Mutations in a minibinder directed at a RelE/ParE family toxin

The starting design was a 63-residue helical minibinder that lay with its second and third helices against a type II toxin-antitoxin system RelE/ParE family toxin from Alphaproteobacteria. Nothing was tested in an assay, and all structures and effects on binding were computed.

Target sequence: MRTVVWSDAARRDYLDIIRYISEDDPFAADSVADRLDAAASRLAHMPTGRRGRIVGTYEKIVTGLPYIIAYAIGASPTGGEAVTILHVIMARVTGRLGAGQRSV

Starting binder sequence: MNYYEQFEKFLKKLAKEFPDISKEKKYEVLKEYMPENLELFKDIDELYDVIKSDLEVYIEEQQ

The two are predicted to dock like this:
Amino acid sequence: MRTVVWSDAARRDYLDIIRYISEDDPFAADSVADRLDAAASRLAHMPTGRRGRIVGTYEKIVTGLPYIIAYAIGASPTGGEAVTILHVIMARVTGRLGAGQRSV
Amino acid sequence: MNYYEQFEKFLKKLAKEFPDISKEKKYEVLKEYMPENLELFKDIDELYDVIKSDLEVYIEEQQ
Repeated sequence: MRTVVWSDAARRDYLDIIRYISEDDPFAADSVADRLDAAASRLAHMPTGRRGRIVGTYEKIVTGLPYIIAYAIGASPTGGEAVTILHVIMARVTGRLGAGQRSV
Repeated sequence: MNYYEQFEKFLKKLAKEFPDISKEKKYEVLKEYMPENLELFKDIDELYDVIKSDLEVYIEEQQ
């Protein structure tokens, strides 16, 4: 089983998201935090998603939330393999799973 | 097509496209994107592409 490592950038993204939501709804912020944590943990069990924009990375849509986890898999500093969370990105409004007409 | 028919259709397609992935792993990915209480899929082809991509990444990282 791989370990989960959050990069400094990903930790900053995570905290920015939680802080932003918490200003209006602290309970929603807790729920989002739990779901982001669970999504990262699932990647350690089963790496999924799509190839990221940067070679060697993957991107995973967090279902039910407007966020994408950018991550990479590699050697852990403590031995074995790690899933390193690189960023947590706001998904675009044009959503690939949404019902949208193609624009000219 | 109802939820169960769509789920079975995807499972059959995945069985053909990913014969080396266990049925249990296919179920796990399908359930992530298609919970039982989901009434309508907004874009079925895009949904399948996301599920297919998940399994492609999984295969790549098993080596």

The binder's second helix touched target Met46 through Lys25 and Val29, and target Lys60 through Glu32 and Tyr33. Its third helix followed the target loop from Met46 to Arg51. There, binder Asp54 hydrogen-bonded to Gly49 and formed a salt bridge with Lys60, while binder Val57, Tyr58 and Glu61 gathered around target Pro47. All mutations below were in the binder.

The variant containing E32L and V57Y was predicted to bind far more loosely than the starting design and was discarded. Binder Glu32 had paired with target Lys60, and Val57 had fitted against target Pro47 to Arg50 and Tyr58. Leucine cannot form that salt bridge, and tyrosine may have been too bulky, but no reliable pose emerged to test either explanation.

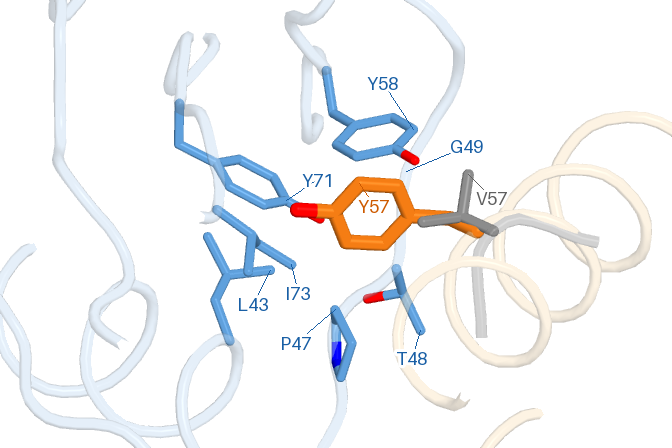
V57Y, with the variant laid onto the earlier pose near target Pro47, Thr48, Gly49 and Tyr58, showing the old side chain in gray, the new one in orange and target residues in blue. The close-ups each come from a single predicted structure, whose polar contacts are dashed; the text goes by what most predictions agree on, which may be fewer bonds.

Following K25D, predicted affinity increased, and this variant became the best design so far. Binder residue 25 touched target Met46 both before and after, and binder Tyr58 gained packing against target Pro47. Replacing a positive charge with a negative one may have suited this arginine-rich target, although Asp25 formed no salt bridge with it.

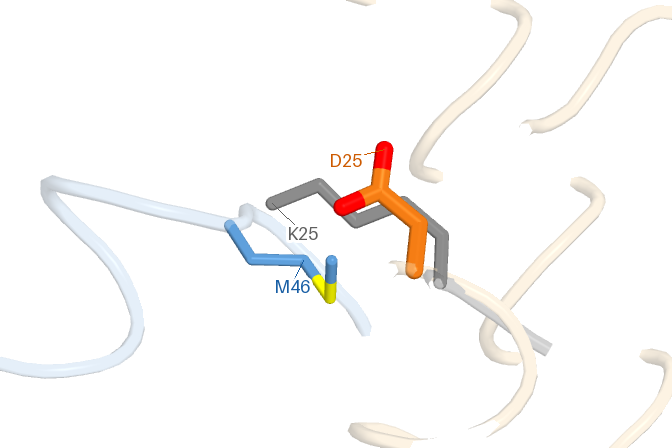
K25D beside target Met46.

The computed verdict on K9E with E61F was improved binding, and both were carried forward. Binder residue 9 had no lasting target contact in either form. Phe61 gave up the glutamate's hydrogen bond to target Tyr58 but kept the backbone hydrogen bond to Arg2 and the packing on Pro47, Tyr58 and Ile73. An aromatic ring plausibly suited that hydrophobic patch, though the mutations were not tested separately.

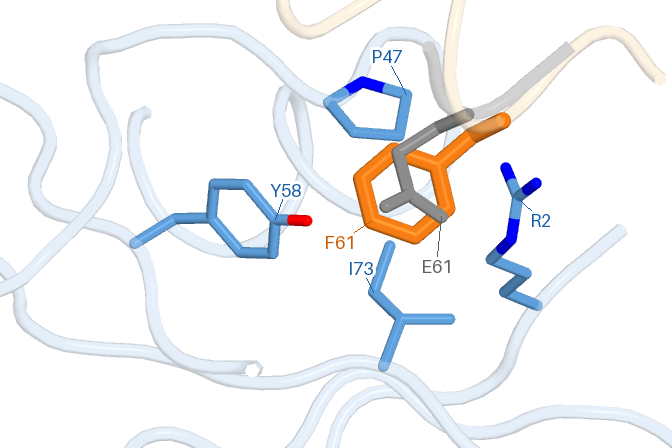
E61F among target Arg2, Pro47, Tyr58 and Ile73.

With L40W and F61Y, the binder was expected to hold about as tightly as the best design so far, and neither was kept. Binder Leu40 had touched target Gln101, whereas tryptophan lay against Gly64, Leu65 and Leu97. Tyr61 retained the phenylalanine's contacts and restored a hydrogen bond to target Tyr58. The new interactions brought no net gain.

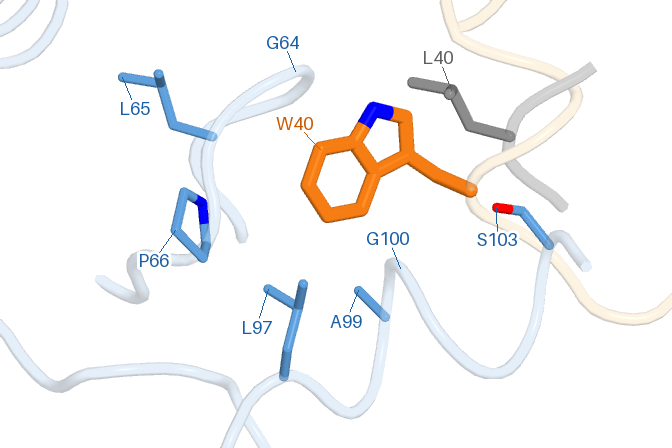
L40W near target Gly64, Leu65 and Leu97.

Modelled affinity fell sharply after E28M and Y58E, which were both dropped. Binder Glu28 had rested on target Met46, while binder Tyr58 had covered Met46 and Pro47 and made a backbone hydrogen bond to the latter. Putting a charge in place of a ring on this nonpolar surface was a plausible cause, but the variant could not be placed reliably, and E28M may have contributed.

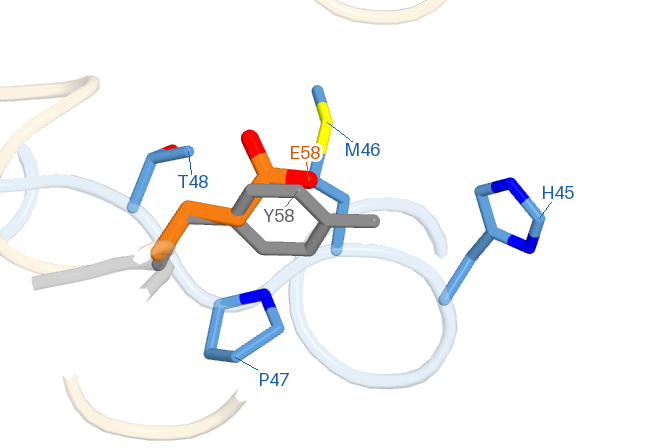
Y58E beside target Met46 and Pro47.

For Y33M, E39Q and E46R together, the prediction was greatly reduced binding, and none was retained. Binder Tyr33 had hydrogen-bonded to target Lys60 and touched Thr63, whereas neither glutamate had a persistent contact in the best design so far. No dependable pose was found. Losing the tyrosine hydroxyl and making the binder more positive could both have been unfavorable.

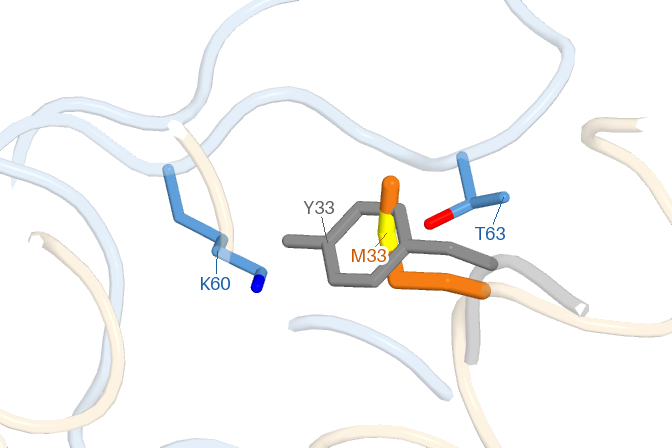
Y33M near target Lys60 and Thr63.

The sequence carrying E32D was predicted to bind more loosely and was set aside. Like the glutamate, binder Asp32 paired with target Lys60. It also gained packing and a salt bridge with Arg42 and a backbone hydrogen bond to Thr63, and binder Glu28 paired with Arg42 too. These contacts did not explain the decline, although aspartate's shorter reach or lower preference for helices might have mattered.

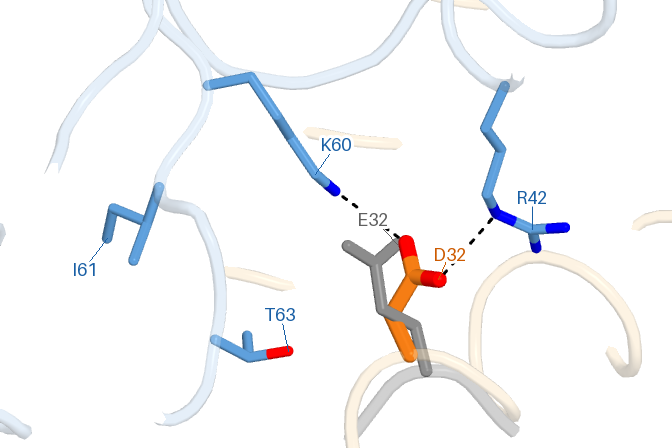
E32D with target Arg42, Lys60 and Thr63.

Computed affinity dropped steeply following D54S, so Asp54 stayed. Serine still touched target Thr48 and hydrogen-bonded to Gly49, but the salt bridge to Lys60 was gone. The pose shifted: binder Tyr33 left Lys60 for Thr48 and Gly49, and binder Asp25 and Glu28 came away from Met46. This single mutation suggested that the charge pair between Asp54 and Lys60 helped hold both helices in place.

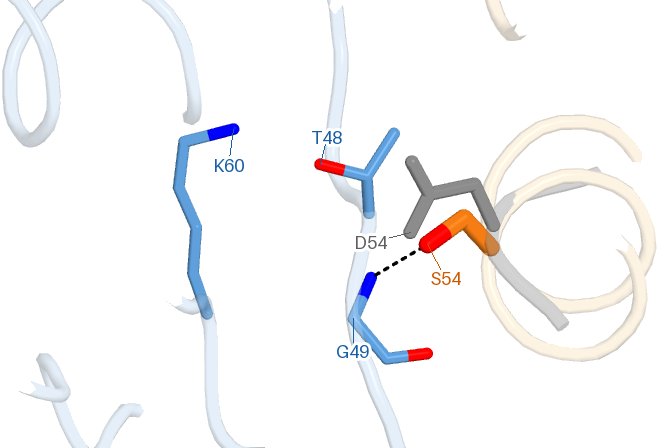
D54S with target Thr48, Gly49 and Lys60.

The modelled result of Q6L, Y27I and L40Y was improved binding, and all three entered the best design so far. Binder residues 6 and 27 made no regular target contact before or after. Where Leu40 had touched target Gln101, Tyr40 packed against Gly64 and Arg102 and hydrogen-bonded to the arginine. A ring with a polar tip may have suited these loops, but the other mutations could have helped through the binder's fold.

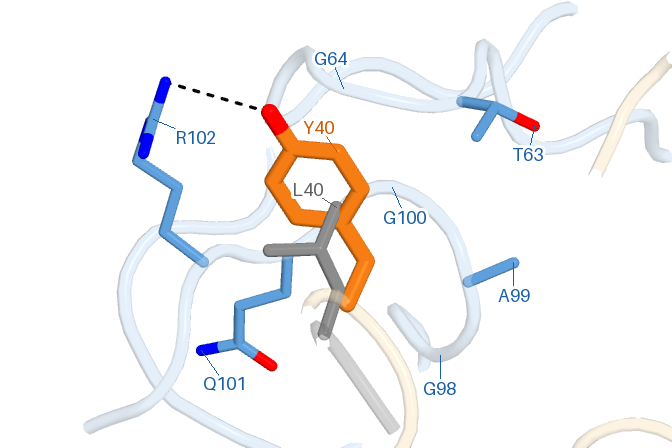
L40Y near target Gly64, Gln101 and Arg102.

A variant bearing Y40R and F61G was expected to bind much more loosely and was rejected. Binder Arg40 kept none of the tyrosine's contacts with target Gly64 and Arg102, and binder Asn37 lost touch with Thr63. Gly61 preserved the backbone hydrogen bond to target Arg2 but had no side chain to cover Pro47, Tyr58 and Ile73. Aromatic packing vanished at two separate sites, and either loss could have been costly.

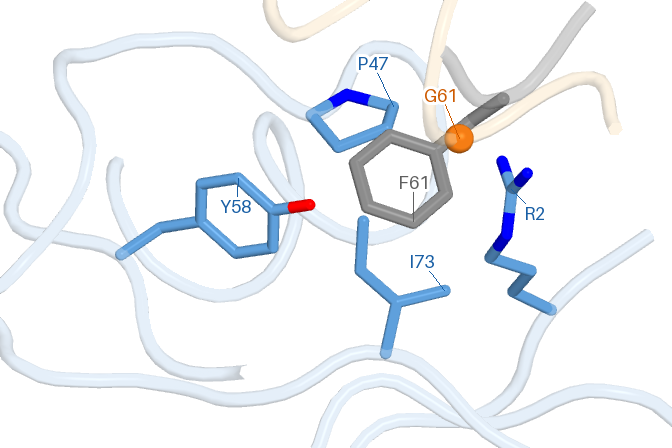
F61G facing target Arg2, Pro47, Tyr58 and Ile73.

After D25A and V57L, predicted affinity decreased greatly, and both were abandoned. Binder Ala25 only grazed target Met46 and lacked the aspartate's charge. Leu57 still met target Thr48 and Tyr58 but touched Gly49 in place of Arg50. Binder Glu60 lost its hydrogen bond to target Tyr58, and Asp54 its backbone-to-backbone bond with Gly49, although binder Tyr40 and Phe41 reached Thr63. Leucine may have fitted less well than valine, but its effect was not isolated.

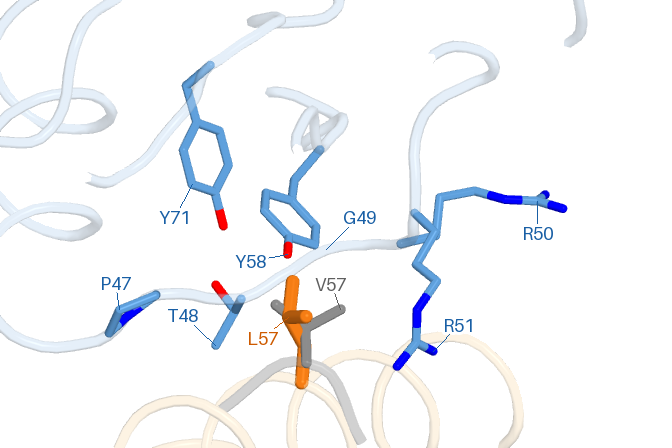
V57L among target Thr48, Gly49, Arg50 and Tyr58.

The computed verdict on F7L was essentially unchanged binding, and Phe7 remained. Neither side chain at this position in the binder's first helix had a steady contact with the target, and the smaller hydrophobic residue appeared to be tolerated.

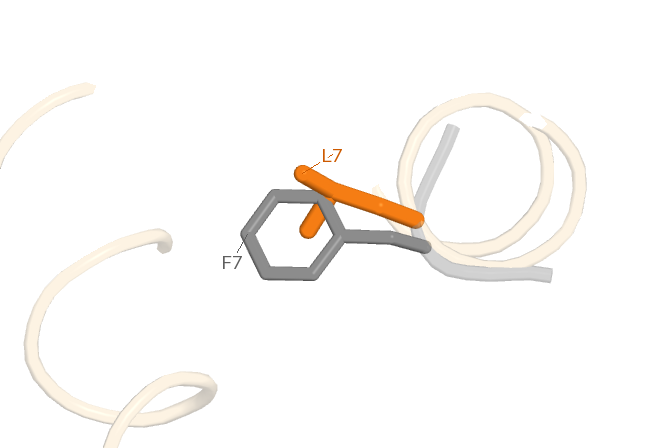
F7L, with no target residue near enough to draw.

The sequence containing A15S was predicted to bind about as tightly as before and was not adopted. This first-helix position also lay away from the target, so the added hydroxyl found no partner there.

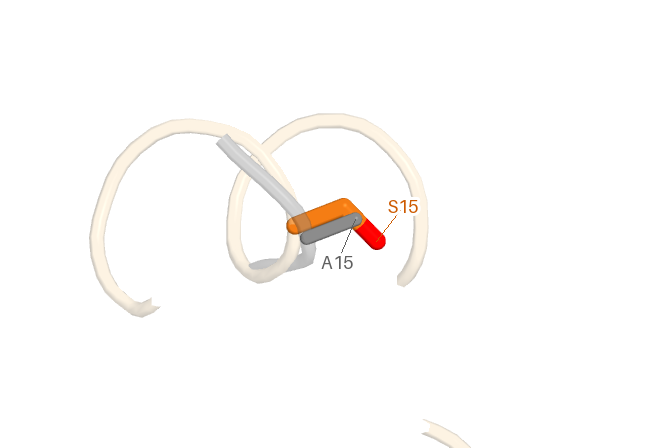
A15S, with no target residue in close range.

Modelled affinity was roughly maintained following I59E, and Ile59 was left in place. Although in the binder's third helix, neither residue engaged the target. Elsewhere, binder Tyr40 gained contact with target Gly100, and Asp54 lost its backbone-to-backbone bond with Gly49, with little net effect.

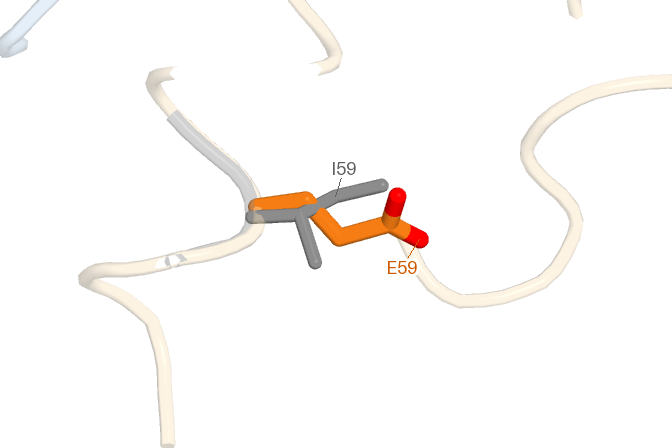
I59E, shown without target residues because none lay nearby.

For D25P with F61E, the prediction was a large loss of binding, and the pair was discarded. Binder Asp25 had lain against target Met46, and Phe61 against Pro47, Tyr58 and Ile73. The model gave no trustworthy pose. Proline may have disturbed the second helix, and glutamate removed the ring from the hydrophobic patch, although the starting design had adopted a pose with Glu61.

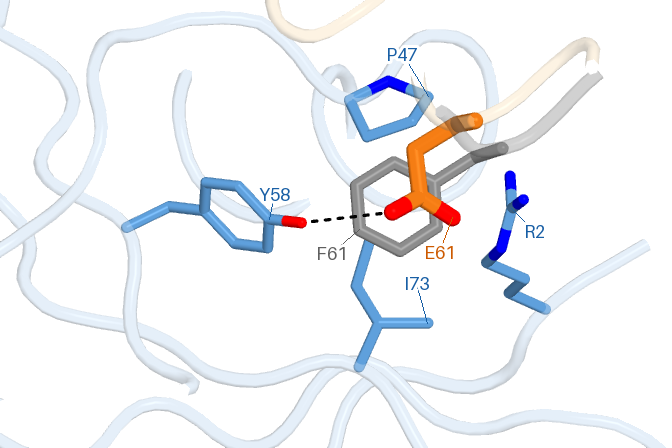
F61E near target Arg2, Pro47, Tyr58 and Ile73.

With L38I, the binder was expected to hold with much the same tightness, and the mutation was not kept. Neither isomer at this binder loop position made a lasting target contact. The backbone-to-backbone bond between binder Asp54 and target Gly49 again disappeared, suggesting that it was dispensable.

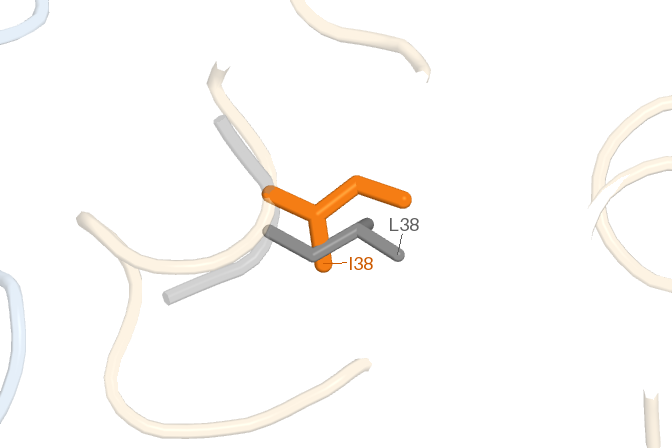
L38I, with no target residue close enough to show.

Predicted affinity following D25I, E39W and D54H decreased sharply, and none was carried forward. Binder Asp25 had touched target Met46, Glu39 had paired with Arg102, and Asp54 had linked Thr48, Gly49 and Lys60. All three negative charges were removed, and no credible pose remained. The earlier serine variant made the loss of Asp54 a likely contributor.

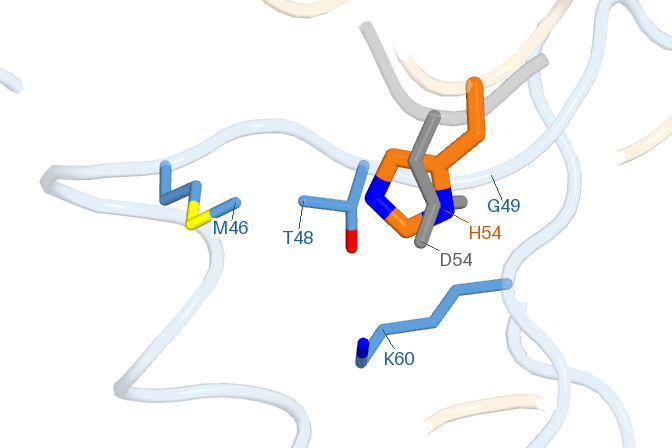
D54H near target Thr48, Gly49 and Lys60.

The modelled verdict on N37D was little change in binding, so Asn37 was retained. The asparagine had touched target Thr63, whereas aspartate had no stable contact. The pose moved, taking binder Tyr40 off target Gly64 while bringing binder Glu46 onto Arg96 and Val50 onto Leu97. These gains and losses may have offset each other.

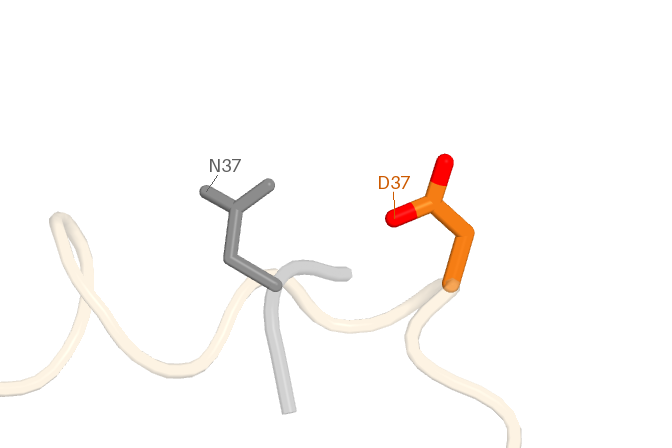
N37D, with the old binder laid onto the new pose and no target residue near enough to draw.

The variant containing D20S and E39K was predicted to bind more tightly, and both mutations were kept. Binder residue 20 stayed out of steady contact. Lys39 gave up the glutamate's salt bridge with target Arg102 and made a backbone hydrogen bond to Arg96. Binder Tyr40 gained a backbone-to-backbone bond with target Gly98, and both Tyr40 and Phe41 packed on Thr63, while Asp54 lost its backbone-to-backbone bond with Gly49. A better-seated binder loop may have explained the gain, though neither mutation could be credited alone.

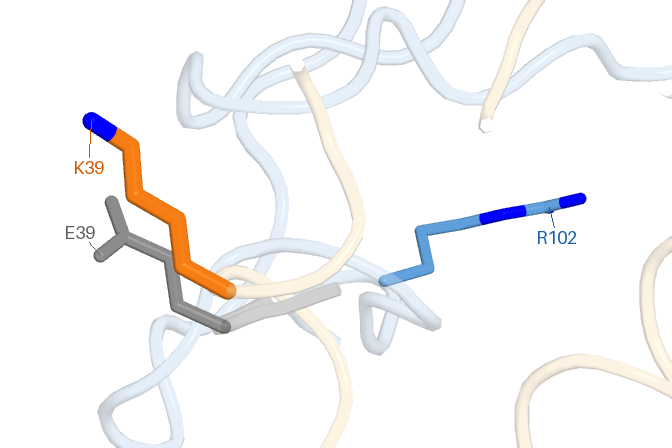
E39K near target Arg102.

That variant was the best design overall, combining Q6L, K9E, D20S, K25D, Y27I, E39K, L40Y and E61F. It was predicted to bind far better than the starting design, with a confidently modelled interface.

Final binder sequence: MNYYELFEEFLKKLAKEFPSISKEDKIEVLKEYMPENLKYFKDIDELYDVIKSDLEVYIEFQQ

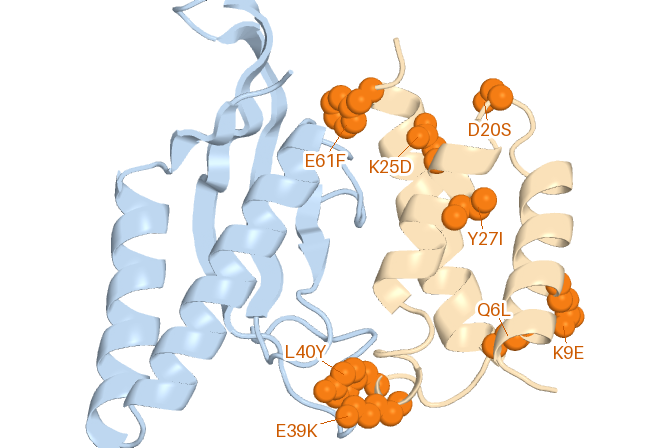
The final complex, with the target in pale blue, the binder in pale orange and side chains that differ from the start as orange spheres.

Taken together, the predictions favored acidic side chains facing target Lys60. The clearest case was binder Asp54, supported by glutamate rather than aspartate at position 32 and a hydrogen bond from Tyr33. Binder Glu28 and Glu32 also paired with target Arg42, and Glu60 with Arg51. Beside target Met46, aspartate was preferred to lysine at position 25. Negative charge was not favored everywhere, however, since the best design carried Lys39.

The predictions also favored nonpolar cover around target Met46, Pro47, Tyr58 and Ile73, supplied by binder Val29, Tyr58, a compact Val57 and an aromatic residue at position 61. Binder Tyr40 and Phe41 formed a further patch against target loop residues Thr63, Gly64 and Arg96 to Gly98. These preferences were less certain because they rested on combined mutations or contacts alone. Single changes at binder positions 7, 15, 37, 38 and 59 made little difference. The predictions argued most directly against neutralizing Asp54 or shortening Glu32, and more tentatively against enlarging Val57 or replacing the rings at positions 33, 40, 58 and 61.